The starting design was a 79-residue minibinder that lay with its β-strands across a helix of the target and paired one of them with a target strand. That target was an AB hydrolase-1 domain-containing protein from Dikarya, or possibly a single domain of it. All structures and binding outcomes described here were computational predictions, and none was measured experimentally.

Target sequence: MSYRRQHLLSADGTKIWAECAGNPSKPAVVFLHGLTSGLFVFDRQFSDENLLKDLYMIRYDLRGHGQSDYPATPTAYESRRYAEDFDAVCKWAEANKPVVLGW

Starting binder sequence: MKVKAELHKIGDRNYVAVSVEIDGKYIPLAVMPIDEITEEAEKFVKRLEEELRKFFESDEKELVLEFDGTVLIARKVSQ

Modelled complex:
């Protein structure tokens, strides 16, 4: 069982808290939390022994949430910034074209 | 509910970022990777906006969208 967690630097210098768990040789899935929430909403999935065996699971706190940075400027919440965060997480997790699950 | 999807090139990778309008502001919610920004990708973006808007306004519990070998699964949390 593989488990890693780290603050990553997004392209604009914002720190993003990311976690990955499970089997890196299995299909990769990124779990995206909803507005006003955090990665903790997936705690049940990330502790499920069957999912850990069959998947490579990745989650992170969106900017302005949880353990990620909370930049104060409105431009820090434009859609390009969120794509940069996703890019940084996928590079760190070494996940190419993961399934994306959200909400 | 209004949904907006935007194409972004980040280095040598491409993404679709999805936003919804809340109180007059678009709030980004999801990102999915795509291989290339093409005319087909722009058509997918419009389809994604429509399908997500319909999903949010419906009683459907799950929406699955696929483009260019990438899968987005949207689920409503209150189950």
């Amino acid at each position: 069982m593989s488990y890693r967690r780290q603050h990553l630097l997004s392209a604009d210098g914002t720190k993003i808290w990311a976690e990955c768990a499970g089997n890196p040789s299995k299909p990769a899935v990124v779990f995206l939390h909803g507005l006003t929430s955090g990665l903790f909403v997936f705690d049940r999935q990330f502790s499920d022994e069957n999912l850990l065996k069959d998947l490579y699971m990745i989650r992170y706190d969106l900017r302005g949430h949880g353990q990620s940075d909370y930049p104060a400027t409105p431009t820090a919440y434009e859609s390009r910034r969120y794509a940069e965060d996703f890019d940084a997480v996928c590079k760190w997790a070494e996940a190419n074209k993961p399934v994306v699950l959200g909400w | 509910m209004k949904v907006k999807a935007e194409l972004h090139k980040i280095g040598d990778r491409n993404y679709v970022a999805v936003s919804v309008e809340i109180d007059g502001k678009y709030i980004p919610l999801a990102v999915m990777p795509i291989d290339e920004i093409t005319e087909e990708a722009e058509k997918f973006v419009k389809r994604l906006e429509e399908e997500l808007r319909k999903f949010f306004e419906s009683d459907e519990k799950e929406l699955v969208l696929e483009f260019d070998g990438t899968v987005l699964i949207a689920r409503k949390v209150s189950q």

On the binder's first strand, Glu6, His8 and Ile10 met the target's helical stretch from Ser79 to Asp87. Binder Tyr15, on the second strand, and Pro28, Val31 and Pro33, on the third, extended this cover over target Tyr82 and Phe86. The fifth strand formed backbone hydrogen bonds to target Val100 and Gly102, while binder Asp35 made a salt bridge with Lys97 in a target loop. In each round, mutations were made in the best binder so far, called the template.

## Round 1: positions 27 and 74

Histidine in place of Ile27, with valine in place of Ala74, was predicted to improve binding. Position 27, on the third strand, rested against target Leu35 before and after, and position 74, on the fifth, still only grazed target Gly102. Elsewhere, binder Tyr15 lost contact with target Ala83. These contacts did not explain the gain. Both mutations were carried into the new template.

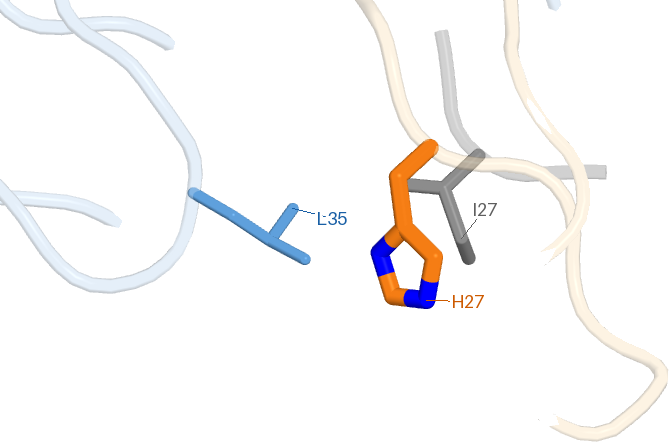
Histidine in place of Ile27 beside target Leu35, with the old side chain gray, the new one orange and the target blue. Each close-up shows one of several predicted models, with close polar atoms joined by dashes; the discussion ignores those that don't recur across predictions.

## Round 2: positions 6 and 8

With aspartate in place of Glu6 and asparagine in place of His8, the design ranked worse and was set aside. Binder Asp6 still hydrogen-bonded to target Ser79. Binder Asn8 stayed against target Arg80 and Ala83, but lost the histidine's packing on Ser79 and its hydrogen bonds to that serine and the Arg80 backbone. The smaller amide may have covered the helix less well, although its effect was not isolated.

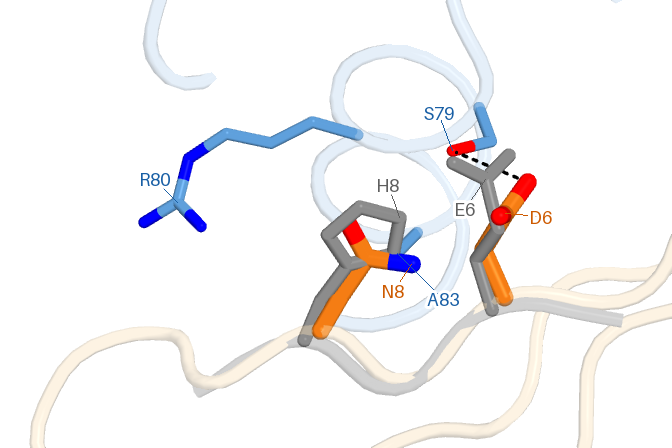
Asparagine in place of His8 and aspartate in place of Glu6, with target Ser79, Arg80 and Ala83.

## Round 3: positions 73, 76 and 77

Tyrosine in place of Ile73, glutamine in place of Lys76 and leucine in place of Val77 left the ranking about level. The tyrosine preserved the strand pairing, which uses backbone atoms, and touched target Leu101 but no longer Val99. In the following binder loop, Leu77 settled against target Trp103, while Gln76 found no lasting partner. The template was retained.

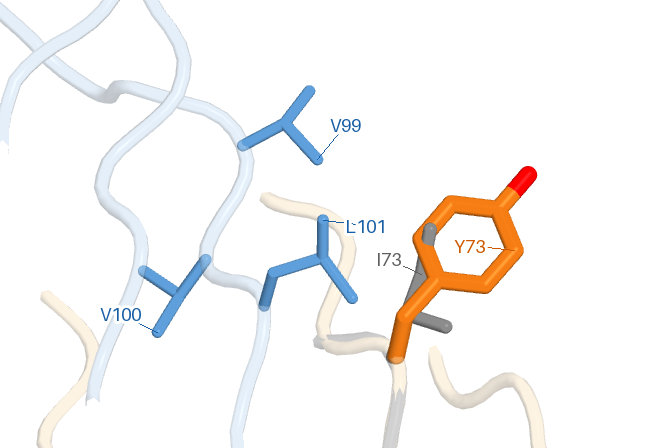
Tyrosine in place of Ile73, with target Val99, Val100 and Leu101.

## Round 4: positions 6 and 77

Arginine in place of Glu6 and isoleucine in place of Val77 made little difference to predicted binding and were not kept. The arginine lay against target Ser79 without the former hydrogen bond, and binder Ala17 lost touch with that serine. Closer packing of binder Ile77 on target Trp103, and of binder Pro28 on target Leu62, may have compensated.

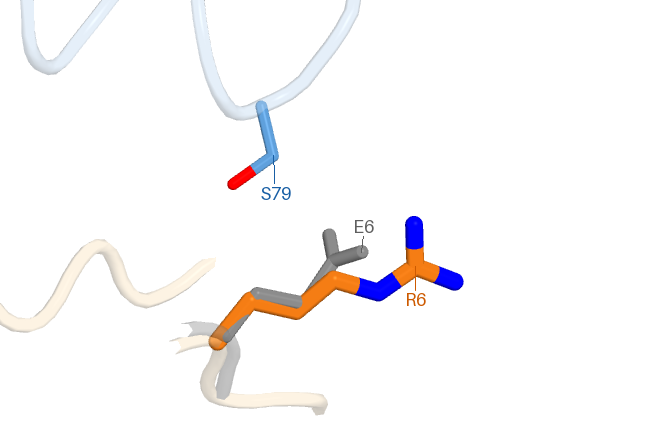
Arginine in place of Glu6, beside target Ser79.

## Round 5: positions 73 and 79

A design with phenylalanine in place of both Ile73 and Gln79 ranked alongside the template and did not replace it. Like tyrosine before it, binder Phe73 kept the backbone pairing and the contact with target Leu101 but lost Val99, suggesting that a ring offered no advantage here. The binder's terminal residue made no steady contact in either form.

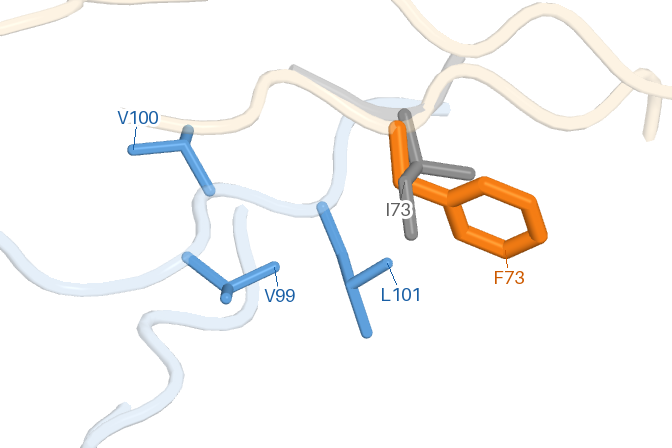
Phenylalanine in place of Ile73, with target Val99, Val100 and Leu101.

## Round 6: positions 20 and 30

Predicted binding was essentially unchanged by isoleucine in place of Val20 and valine in place of Ala30. Position 20, on the second strand, remained outside the interface. On the third, the larger Val30 leaned on target Leu32, which alanine had only brushed, but this added hydrophobic contact brought no evident benefit. Neither mutation was adopted.

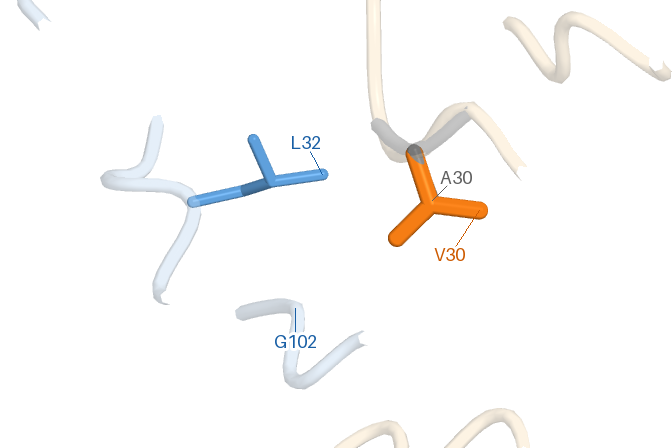
Valine in place of Ala30, with target Leu32 and Gly102.

## Round 7: positions 20 and 29

Alanine in place of Val20, together with methionine in place of Leu29, ranked about the same as the template. Binder Leu29 had skimmed target Leu32, Gly102 and Trp103, whereas the flexible methionine lay against the tryptophan, which binder Ala20 also touched lightly. Binder Pro28 gained a backbone hydrogen bond to that tryptophan, and binder Tyr15 regained target Ala83. The extra contacts did not show in the ranking, and the template stood.

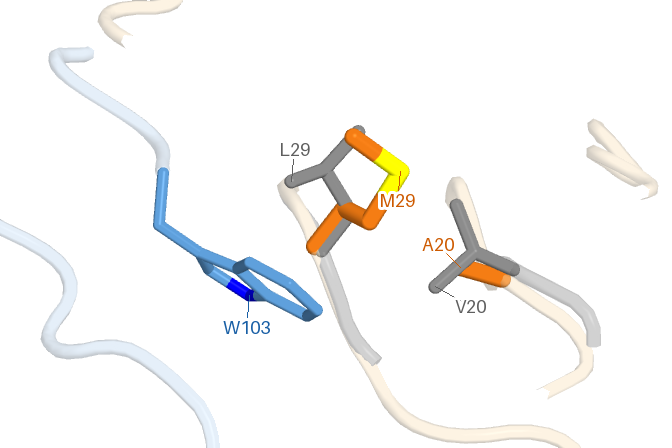
Methionine in place of Leu29 and alanine in place of Val20, near target Trp103.

## Round 8: positions 8 and 33

Arginine in place of His8 and glutamate in place of Pro33 were predicted to impair binding and were dropped. The arginine hydrogen-bonded to target Ser79 but, like asparagine, lost the packing there and the bond to the target's Arg80 backbone. The glutamate bonded to the backbone of target Lys97 while giving up proline's nonpolar contact with target Phe86. Either mutation could have been responsible.

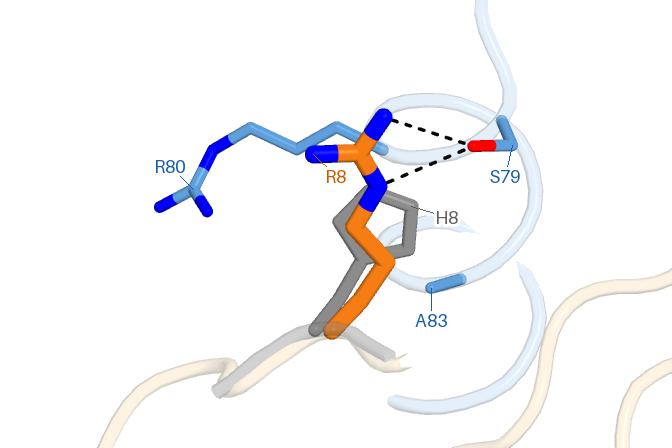
Arginine in place of His8, with target Ser79, Arg80 and Ala83.

## Round 9: positions 15, 27 and 29

Valine in place of Tyr15, tryptophan in place of His27 and valine in place of Leu29 gave what was expected to be a weaker binder. Lacking tyrosine's reach and hydroxyl, Val15 touched target Ala83 and Phe86 but lost both packing and hydrogen bonding with Asp87. Binder Trp27 stayed on target Leu35, and binder Val29 remained marginal. The loss at position 15 was a plausible cause, though binder Val31 and Ile73 also shed contacts as Arg13 gained some. The template was kept.

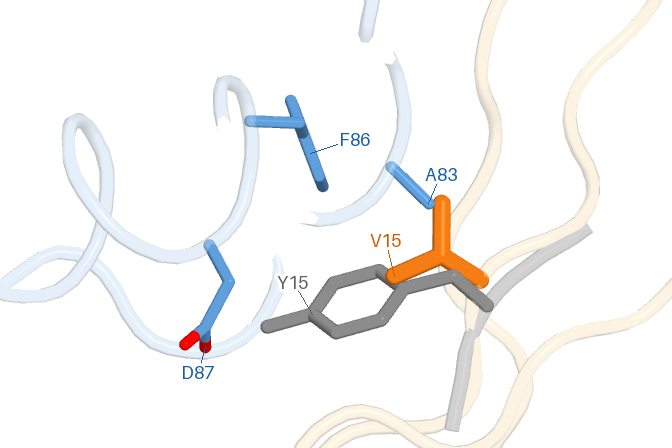
Valine in place of Tyr15, with target Ala83, Phe86 and Asp87.

## Round 10: positions 27 and 28

The ranking hardly moved with isoleucine in place of His27 and phenylalanine in place of Pro28, and neither was carried forward. The restored isoleucine still met target Leu35, while the phenylalanine reached target Leu62 as well as Tyr82. That gain may have been offset as binder Val31 parted from target Tyr82, and binder Ile73 from target Val99.

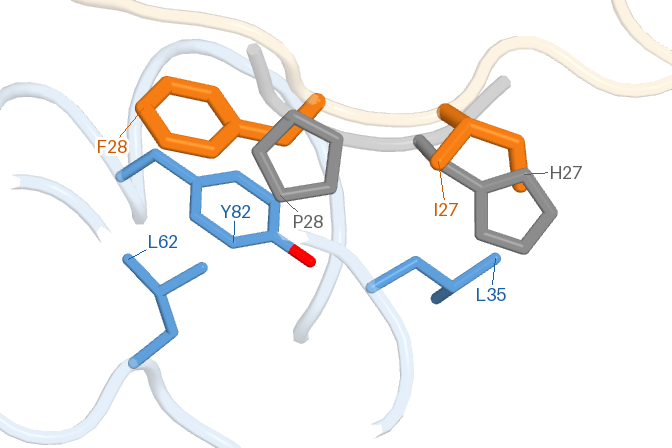
Phenylalanine in place of Pro28 and isoleucine in place of His27, with target Leu35, Leu62 and Tyr82.

## Round 11: positions 8 and 28

With phenylalanine in place of His8 and leucine in place of Pro28, binding was expected to match that of the template, which was retained. The phenylalanine lacked histidine's hydrogen bonds yet covered target Ser79, Arg80 and Ala83. Since asparagine and arginine had both lost the packing on that serine, a flat ring may have mattered more than polarity. However, the leucine added contact with target Leu62 and could have masked a cost.

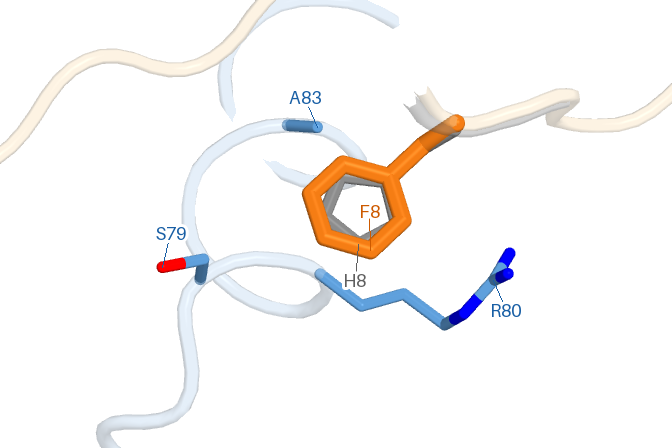
Phenylalanine in place of His8, with target Ser79, Arg80 and Ala83.

## Round 12: positions 27 and 72

Glutamate in place of His27 and methionine in place of Leu72 ranked on a par with the template and were not adopted. Even a charged residue at position 27 lay against target Leu35, suggesting a permissive site. The methionine largely withdrew from target Val100, and binder Arg75 lost its backbone bond to target Gly102, without an evident net penalty.

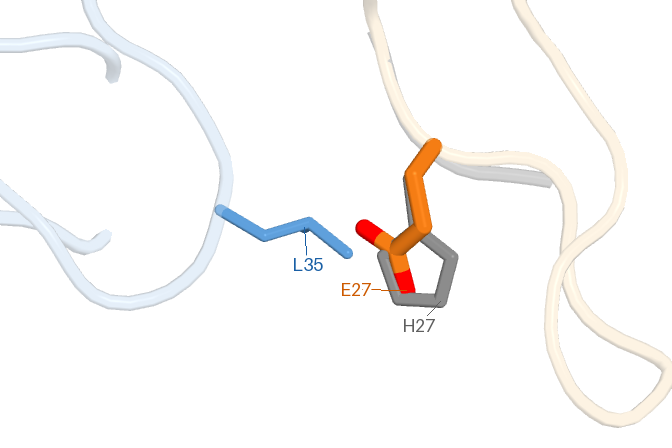
Glutamate in place of His27, beside target Leu35.

## Round 13: positions 10, 22 and 28

Valine in place of Ile10, glutamate in place of Ile22 and leucine in place of Pro28 had no clear effect on predicted binding. The shorter Val10 lost target Arg80 but kept Ala83, Glu84 and Asp87, and position 22 gave up a faint contact with target Leu35. The leucine again spanned target Leu62 and Tyr82. The template remained as it was.

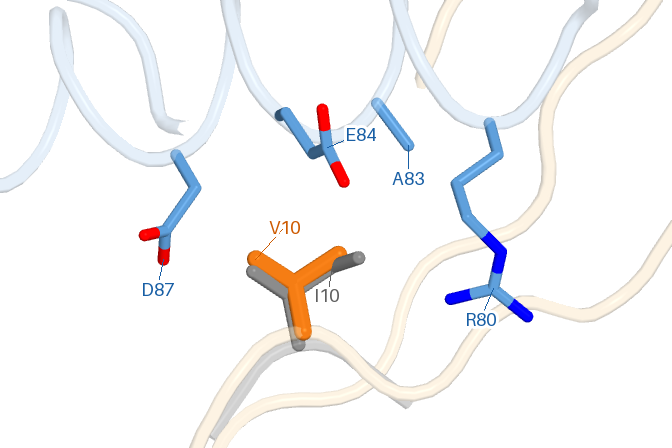
Valine in place of Ile10, with target Arg80, Ala83, Glu84 and Asp87.

## Round 14: positions 28 and 33

Leucine in place of Pro28, paired with valine in place of Pro33, ranked better, and both entered the template. The leucine now sat in a hydrophobic patch formed by target Leu32, Leu62 and Tyr82, while the valine kept target Lys97 and released Phe86. Hydrogen bonds appeared between binder Arg13 and the backbone of target Asn96, and between the backbone of binder Tyr26 and target Tyr82. Binder Lys25 reached target Tyr77, although binder Val31 and Ile73 lost some packing.

Leucine at position 28 had brought no gain with other partners, so the improvement probably depended on the valine or on the pair. Removing both prolines, which restrict backbone geometry, may have let the third strand settle differently.

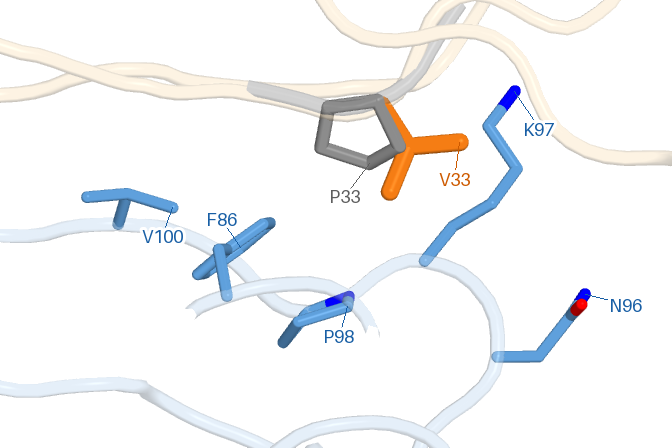
Valine in place of Pro33, with target Phe86, Asn96, Lys97, Pro98 and Val100.

## Round 15: positions 19, 68 and 70

Valine in place of Ser19, glycine in place of Asp68 and serine in place of Thr70 were expected to make a stronger binder, and all were carried forward. On the second strand, Ser19 had scarcely reached target Ser79, whereas valine pressed against both it and target Tyr82. Binder Gly68 kept the loop's backbone bond to target Lys97, binder Ser70 eased away from that lysine, and binder Ile73 regained target Val99. Fuller nonpolar packing against the helix was a plausible explanation, but no variant tested the valine alone.

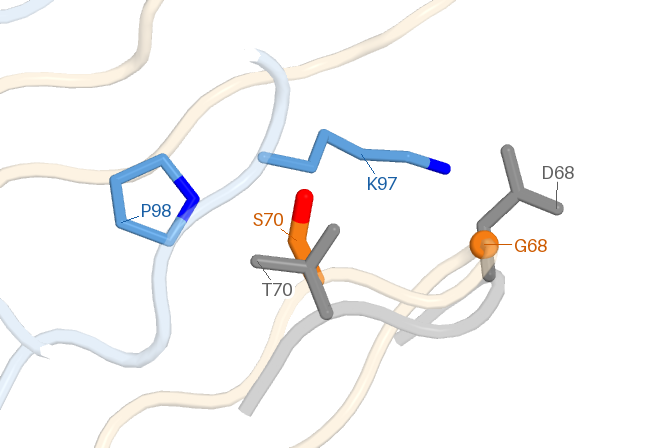
Serine in place of Thr70 and glycine in place of Asp68, with target Lys97 and Pro98.

## Round 16: positions 10 and 67

Valine in place of Ile10 and tyrosine in place of Phe67 ranked level with the new template and were left out. Valine reached target Ala83, Glu84 and Asp87 just as isoleucine did, so the extra carbon appeared dispensable. Position 67, on the fourth strand, had no persistent target contact with either ring.

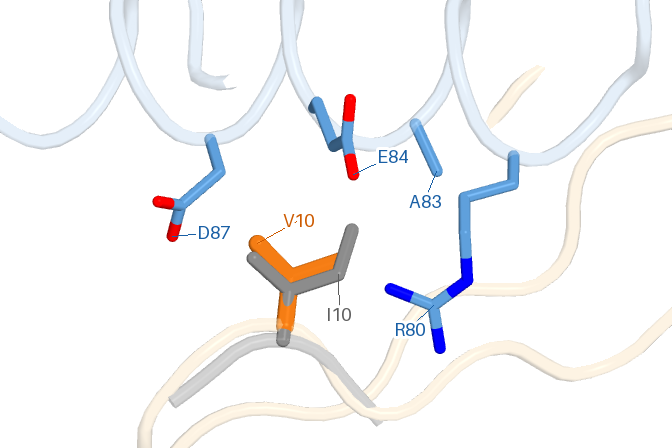
Valine in place of Ile10, beside target Arg80, Ala83, Glu84 and Asp87.

## Round 17: positions 59 and 75

Proline in place of Asp59 and valine in place of Arg75 left predicted binding much as it was. The loop residue at position 59 stayed clear of the interface. Binder Val75 preserved the backbone bond to target Gly102 and added contact with target Trp103, which again came without a better ranking. The template was unchanged.

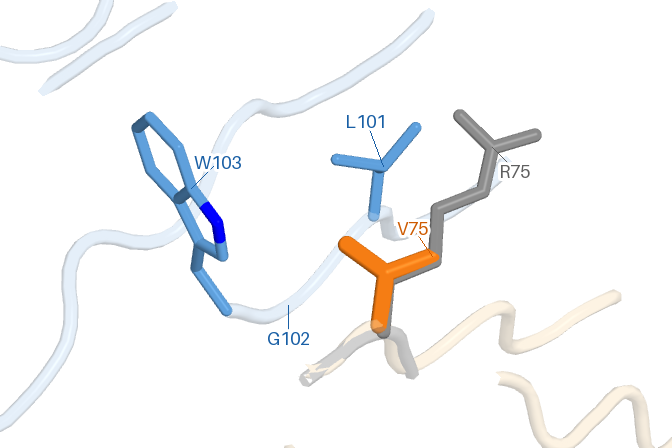
Valine in place of Arg75, with target Leu101, Gly102 and Trp103.

## Round 18: positions 4, 10 and 75

Combining leucine in place of Lys4 with valine in place of both Ile10 and Arg75 produced no appreciable shift in rank. Position 4, on the first strand, did not engage the target before or after. Binder Val10 maintained the helix contacts, and Val75 kept its backbone bond to target Gly102, this time without packing against target Trp103. None of these mutations was kept.

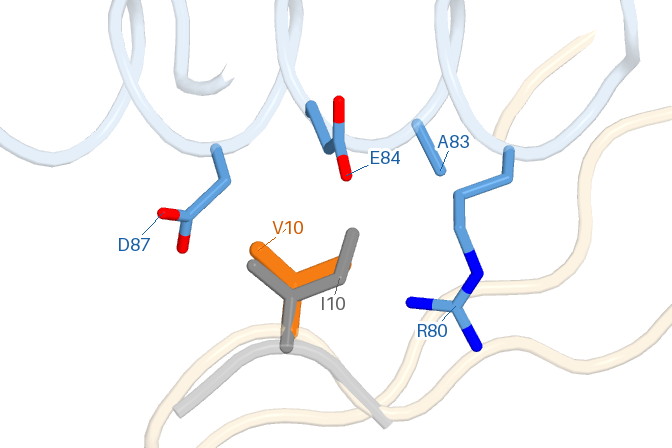
Valine in place of Ile10, shown with target Arg80, Ala83, Glu84 and Asp87.

## The resulting design and what the target favored

The best design was the template from round 15, carrying Val19, His27, Leu28, Val33, Gly68, Ser70 and Val74. It ranked far better than the starting design, and its interface was predicted with confidence.

Final binder sequence: MKVKAELHKIGDRNYVAVVVEIDGKYHLLAVMVIDEITEEAEKFVKRLEEELRKFFESDEKELVLEFGGSVLIVRKVSQ

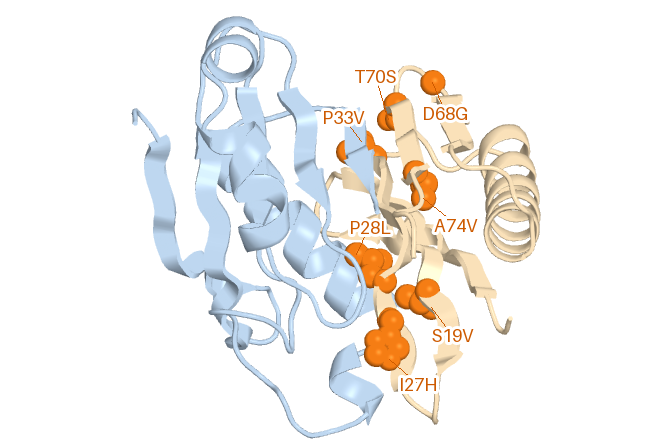
The whole final complex, with the target pale blue, the binder pale orange and side chains that differ from the start as orange spheres.

The predictions favored a binder that covered the target helix closely while pairing with the target's terminal strand. Over the helix, this meant a ring at binder position 8, isoleucine or valine at 10, and a tyrosine at 15 able to bond to target Asp87. The best design also placed branched hydrophobic residues at binder positions 19 and 28 around target Tyr82, with valine at 33 and the Asp35 salt bridge at target Lys97. Because mutations were tested in groups, these individual preferences remained inferences.

The strand pairing ran through the backbone of binder positions 71, 73 and 75 and tolerated different side chains at the latter two. Aromatic residues at 73, extra packing on target Trp103 and mutations away from the interface offered no predicted advantage. The combinations to avoid were those that put asparagine or arginine at binder position 8, glutamate at 33 or valine at 15, each of which gave up some contact with the target helix.